User: What surface of the target does this nanobody cover? The target is the RQC P-site tRNA stabilizing factor from a Clostridiales bacterium.

Target sequence: MRIDKFLKVSRIIKRRTIANEAADNGRISVNGKVVKPSYDIKINDIVEIKFGDQTSKFKITAIPTKQSVRTDEVAEMID

Starting nanobody: DVQLVESGGGLVQPGGSLRLSCAASESSIEDDWMAWYRQGPGEQRELVAVIYSEEAALYADSVKGRFTISRDNAKNMVYLLMSNLRPEDTAVYYCNRLSGSPWGQGTQVTVSS

Structure prediction before any mutation:
Amino acid sequence: MRIDKFLKVSRIIKRRTIANEAADNGRISVNGKVVKPSYDIKINDIVEIKFGDQTSKFKITAIPTKQSVRTDEVAEMID
Amino acid sequence: DVQLVESGGGLVQPGGSLRLSCAASESSIEDDWMAWYRQGPGEQRELVAVIYSEEAALYADSVKGRFTISRDNAKNMVYLLMSNLRPEDTAVYYCNRLSGSPWGQGTQVTVSS
């Protein structure tokens, strides 16, 4: 699953086009490396997102199998 | 900059419940990722829960299944419903934007038998 789709499906970012734009602008890092919107997510990936002046860091714990899932089904908080 | 005021804390018995409120002013928080933090006696402030949208939240392992973060963007409010409280939940609770802003005074939660 592409990371831009993951962010939309997990409801972290409401619109896929906004998630795509954030990745294209270098605002999404996985395991310390900036990624393209097309990056294929893996279980245990550590994601950091900058969106506006907001920043969040989390771990991917599952790959979504539906078009919409609860965030806590597919991610867990990192302190 | 946003101003945040926490309320709803108090003294409760173990197993009790409290609902904390975070009132935001000076700026709308509807576009912000919001969080609750807590600081116990002699401890560093720790992240408890994050809310990305009204339907998207994550929790620290220590509070999963007991705490619920929510928001009401129309009222510019964030909430923390705390259930099945334990003595180790005793702390000053703060809300903030995940990116950071000036801290409020917090609200004291004390869980004691």

Model: It covers a largely hydrophobic patch formed by the target's loop residue I12 and strand residues F51 and M77, bordered by polar groups such as R11 and S56. The nanobody reaches it mainly through CDR2, helped by W33 in CDR1 and L47 in the framework. Numbering is sequential along each chain and follows no antibody scheme. All structures and binding effects here are model predictions, so experiments might show something different.

User: What does S99N do to the nanobody?

Model: Predicted binding is much weaker. In CDR3, S99 only grazes the target's D53 and Q54, yet with asparagine the nanobody has no reliable placement. A larger side chain may fit poorly here, though such light contacts do not explain the size of the loss.

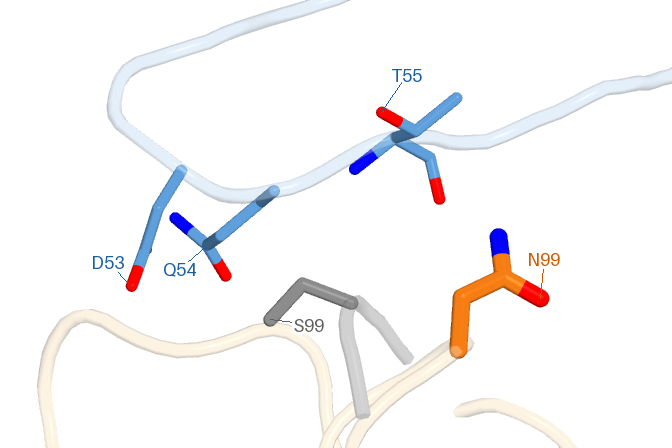
S99N is overlaid on the parent's pose near target D53, Q54 and T55, with the old side chain gray, the new one orange and target residues blue. These views use one predicted model apiece and draw its polar contacts as dashes; only those that persist from model to model count as bonds in the text.

User: How about Y52K?

Model: It is expected to be a far weaker binder. The nanobody's Y52, in CDR2, rests against target I12 and hydrogen bonds to target S56. Lysine removes the ring and brings a charge toward a hydrophobic surface, which may be why the complex becomes uncertain.

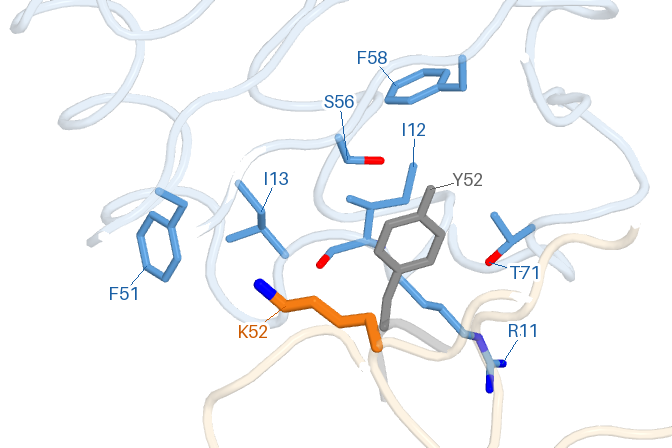
Y52K is overlaid on the parent's pose among target I12, F51, S56 and F58.

User: And A57L/L58Y/Y59F, together in CDR2?

Model: Predicted affinity decreases sharply, and no dependable arrangement emerges. In the parent sequence, L58 nestles against the target's T71, A75, E76 and M77, while A57 and Y59 make only glancing contact. Disturbing the leucine's fit is a plausible cause, but the mutations cannot be separated.

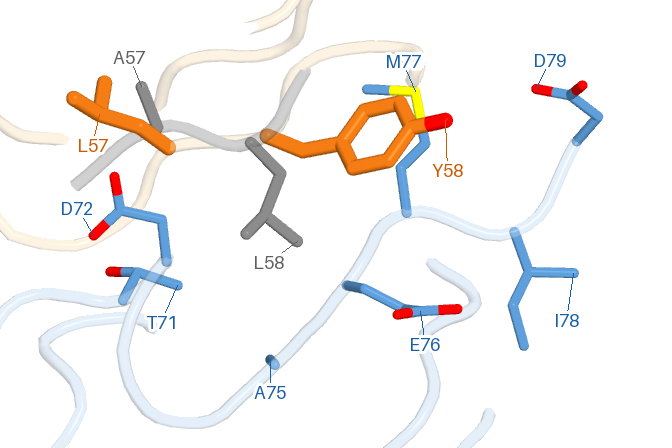
L58Y and A57L are overlaid on the parent's pose near target T71, D72, A75 and M77.

User: What happens with E55M/L98S/S99A?

Model: This design is predicted to bind much worse, with its position on the target unresolved. Methionine cannot keep the salt bridge from the nanobody's E55 to target R11. The CDR3 mutations alter lighter contacts, L98 with target S56 and S99 with D53 and Q54. The lost charge pair may matter, though it is not tested alone.

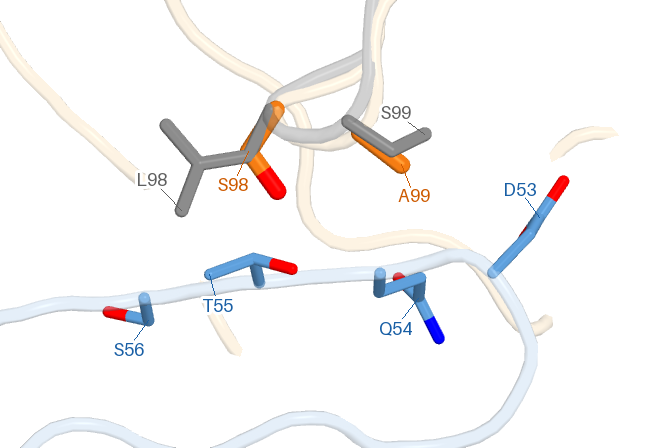
L98S and S99A are overlaid on the parent's pose beside target D53, Q54, T55 and S56.

User: What about W33P/S53T/S99G?

Model: Predicted affinity increases, and this design becomes the parent sequence. W33 lies across the target's I12, I49, F51 and S56, whereas the smaller proline touches only F51. In CDR2, S53 just brushes target R11, but threonine hydrogen bonds to the R11 backbone and leans on K14. G99 has no lasting contact.

The nanobody also shifts, with Y52 now reaching target F51 and L98 sitting more firmly on S56. Removing the bulky tryptophan may let CDR2 settle more closely, but the credit belongs to the mutations as a group.

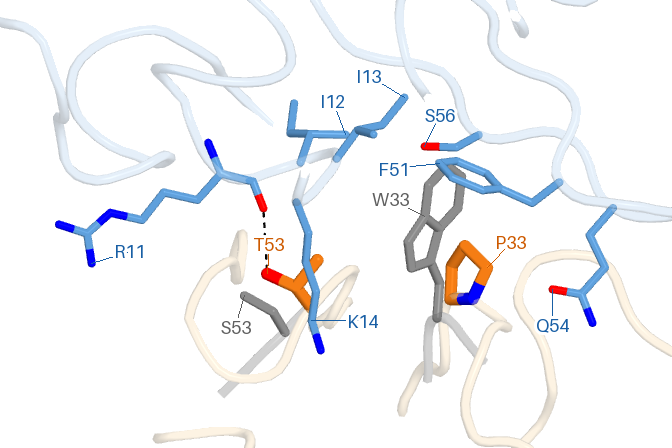
W33P and S53T are shown with target R11, I12, K14 and F51.

User: How does D32E/Y52W/L58R fare?

Model: Predicted binding is far weaker, and the placement becomes unreliable. D32, in CDR1, has no stable contact to lose. Tryptophan, however, replaces the tyrosine fitted against target I12, F51 and S56, and arginine puts a long, charged side chain where leucine meets A75 and M77. Either could be disruptive.

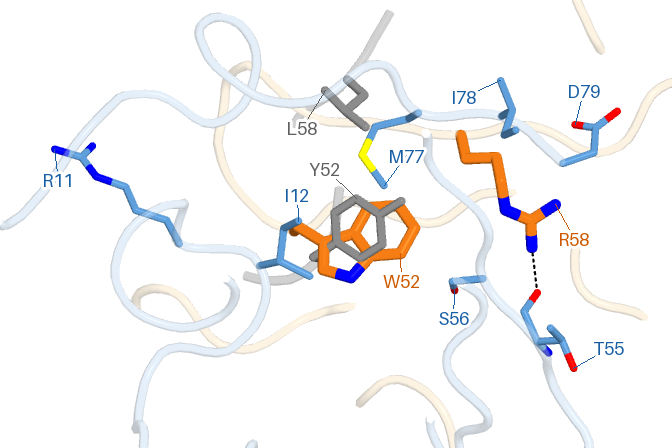
Y52W and L58R are shown with target R11, I12, S56 and M77.

User: What does Y52L give?

Model: The design is expected to be a much weaker binder, with no well-defined complex. Leucine is hydrophobic, but it lacks both the flat ring that covers target I12 and F51 and the hydroxyl that bonds to S56. Hydrophobicity alone appears insufficient here.

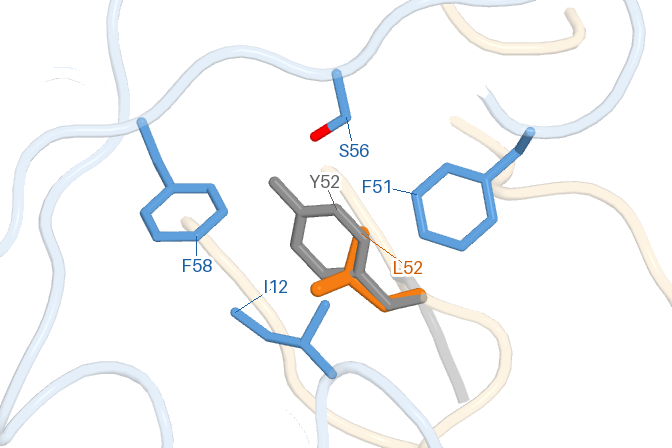
Y52L is overlaid on the parent's pose near target I12, F51, S56 and F58.

User: And P33G?

Model: It is predicted to bind worse. The nanobody's P33 sits against target F51, and glycine keeps no consistent contact. Proline probably supplies a compact nonpolar surface, and it may also steady CDR1, which glycine would loosen.

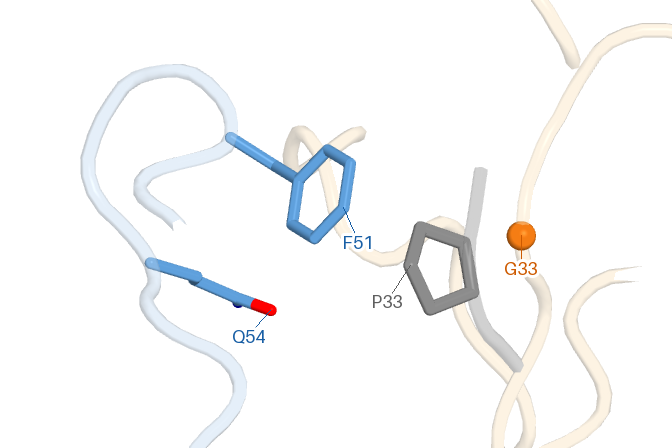
P33G is shown beside target F51 and Q54.

User: What comes of P33M/V50Y/L58W?

Model: Predicted affinity drops steeply. Each mutation adds bulk: at P33 against target F51, at V50 in CDR2, which skims target M77, and at L58 against T71, D72 and A75 through M77. The variant has no convincing fit, perhaps through crowding, though no single mutation can be blamed.

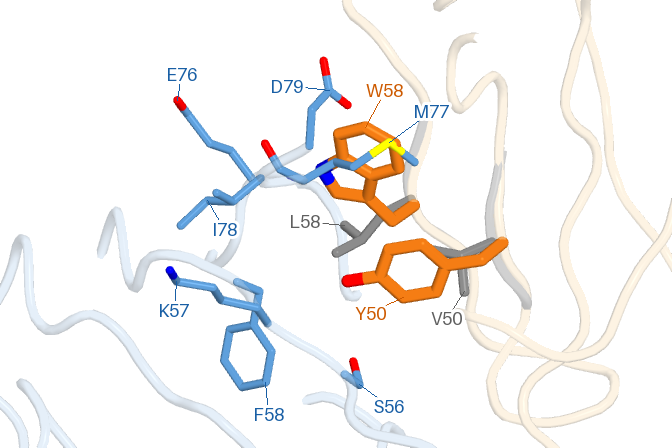
L58W and V50Y are overlaid on the parent's pose near target F58, E76, M77 and I78.

User: What is the effect of Y52R?

Model: Predicted binding is much weaker, and the docking is uncertain. Arginine has a flat end and can donate hydrogen bonds, but it does not stand in for tyrosine against target I12, F51 and S56. As with lysine, a flexible, charged side chain seems ill suited to this mostly nonpolar spot.

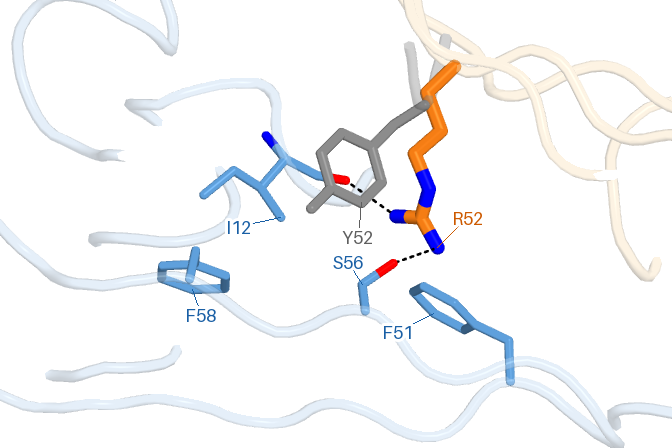
Y52R is shown among target I12, F51, S56 and F58.

User: And Y52F?

Model: Predicted affinity decreases, though less than with lysine, leucine or arginine. Phenylalanine still lies against target I12, F51 and S56, but loses the hydrogen bond to S56. This suggests that the ring holds the nanobody in place and the hydroxyl adds a further contribution.

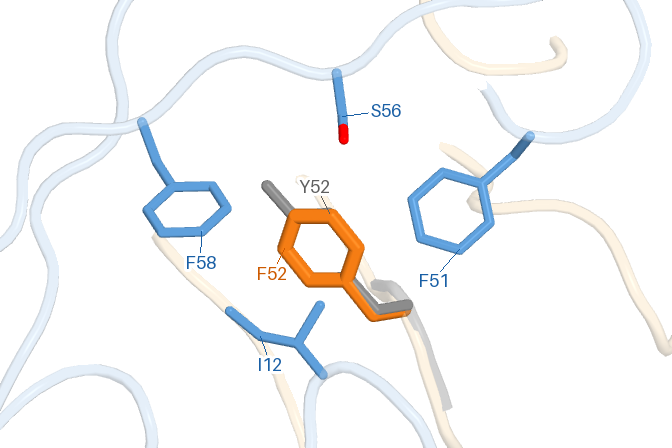
Y52F is shown with target I12, F51, S56 and F58.

User: How does L58V do?

Model: It is predicted to bind far worse, with no trustworthy placement. Valine is nonpolar too, but it is shorter and branches next to the backbone. It probably cannot fill the space that leucine occupies among target T71, D72, A75, E76 and M77.

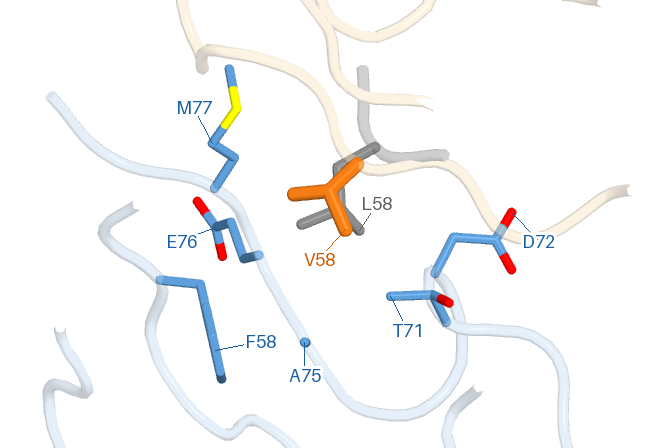
L58V is shown near target T71, D72, A75, E76 and M77.

User: What about P33V/Y52F/T53N?

Model: This is expected to be a much weaker binder, and its contacts cannot be assigned reliably. Besides removing the hydroxyl that bonds to target S56, it replaces the proline on F51 and the threonine that engages R11 and K14. Y52F alone costs less, so P33V, T53N or their combination with it likely adds to the loss.

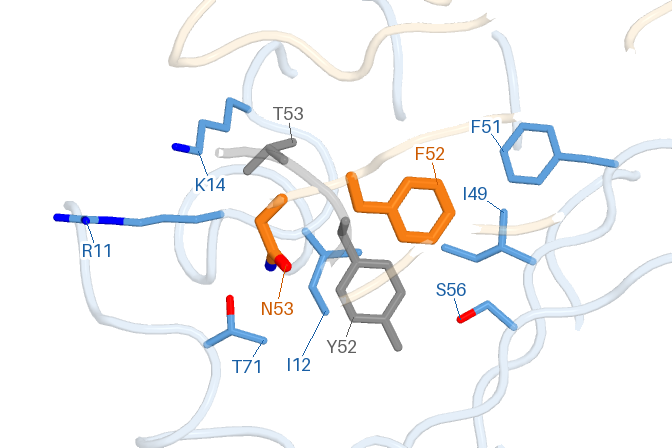
Y52F and T53N are shown with target R11, I12, K14, F51 and S56.

User: What does L58H do?

Model: Predicted affinity falls a long way, leaving the complex poorly defined. Histidine puts a flat, polar ring where leucine meets target A75, M77 and their neighbors. Taken with valine, this suggests that the site needs both leucine's shape and its nonpolar character.

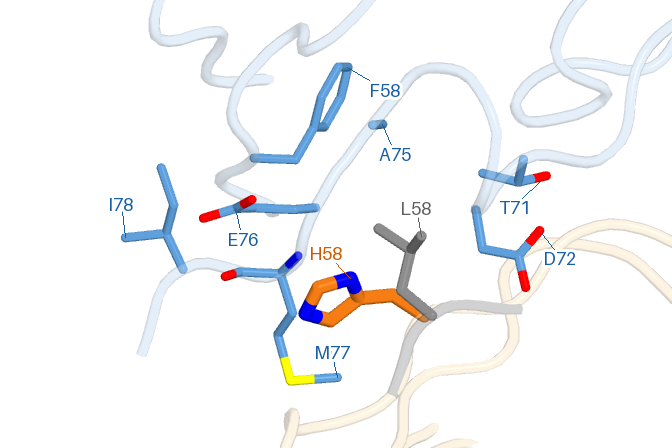
L58H is overlaid on the parent's pose near target T71, A75, E76 and M77.

User: And A56Q?

Model: The design is predicted to bind much worse. The nanobody's A56, in CDR2, tucks its methyl group against target R11, and with glutamine no clear fit is found. There may be too little room for a longer, polar side chain.

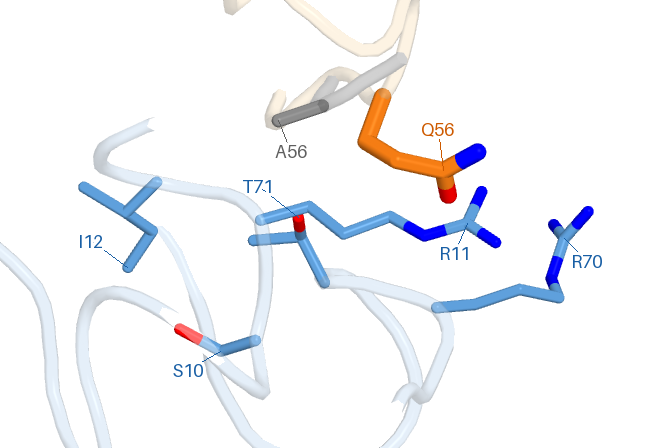
A56Q is shown beside target S10, R11, I12 and T71.

User: How does D32E/Y52F/Y59L turn out?

Model: Predicted binding is weaker. E32 stays free of lasting contact, as D32 does, and L59 grazes target M77 much as Y59 does. F52 keeps the packing on target I12, F51 and S56 without the hydrogen bond. The result resembles Y52F alone, so the missing hydroxyl could account for it.

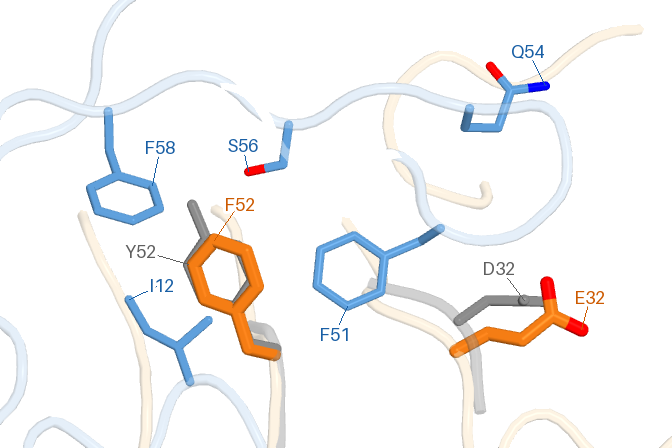
Y52F and D32E are shown with target I12, F51, Q54 and S56.

User: What happens with L98P?

Model: It is expected to be a much stronger binder, and it becomes the parent sequence. In CDR3, proline rests on target S56 just as leucine does, so the local contact does not explain the gain. The new contacts lie elsewhere: the nanobody's L47 now touches target D79 and forms a backbone hydrogen bond with it, while T53 reaches target I13. Proline may restrain CDR3 in a shape that seats the whole nanobody better.

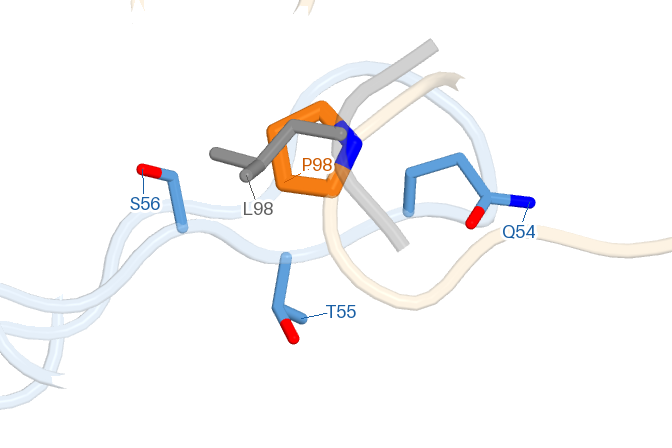
L98P is shown beside target Q54, T55 and S56.

User: Which design is best overall?

Model: The one carrying W33P/S53T/L98P/S99G. It is predicted to bind far better than the starting nanobody, and its interface is modelled with confidence.

Final sequence: DVQLVESGGGLVQPGGSLRLSCAASESSIEDDPMAWYRQGPGEQRELVAVIYTEEAALYADSVKGRFTISRDNAKNMVYLLMSNLRPEDTAVYYCNRPGGSPWGQGTQVTVSS

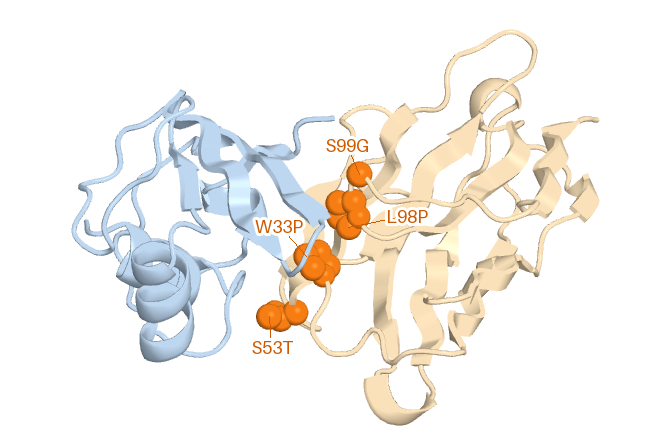
The whole final complex has the target in pale blue and the nanobody in pale orange, with side chains that differ from the start as orange spheres.

User: So what does this target want from a binder?

Model: The predictions favor an interface centered on CDR2. Nanobody position 52 wants tyrosine, with its ring on target I12 and F51 and its hydroxyl bonded to S56. Position 58 wants leucine against target T71, A75 and M77, with L47 and V50 also covering M77.

Along the target's basic loop, the best design keeps a small A56 against R11, bonds T53 to the R11 backbone, and pairs E54 with K14 and E55 with R11, although those polar residues are not tested singly. Proline is favored over glycine at 33, against target F51, and over leucine at 98, against target S56. Nearby, the nanobody's R97 and the backbone of G100 engage target Q54.

The predictions argue against charged or aliphatic replacements at 52, or losing its hydroxyl, and against shorter or polar residues at 58. They also disfavor glutamine at 56, asparagine at 99 in the starting design, and adding bulk at several interface positions at once.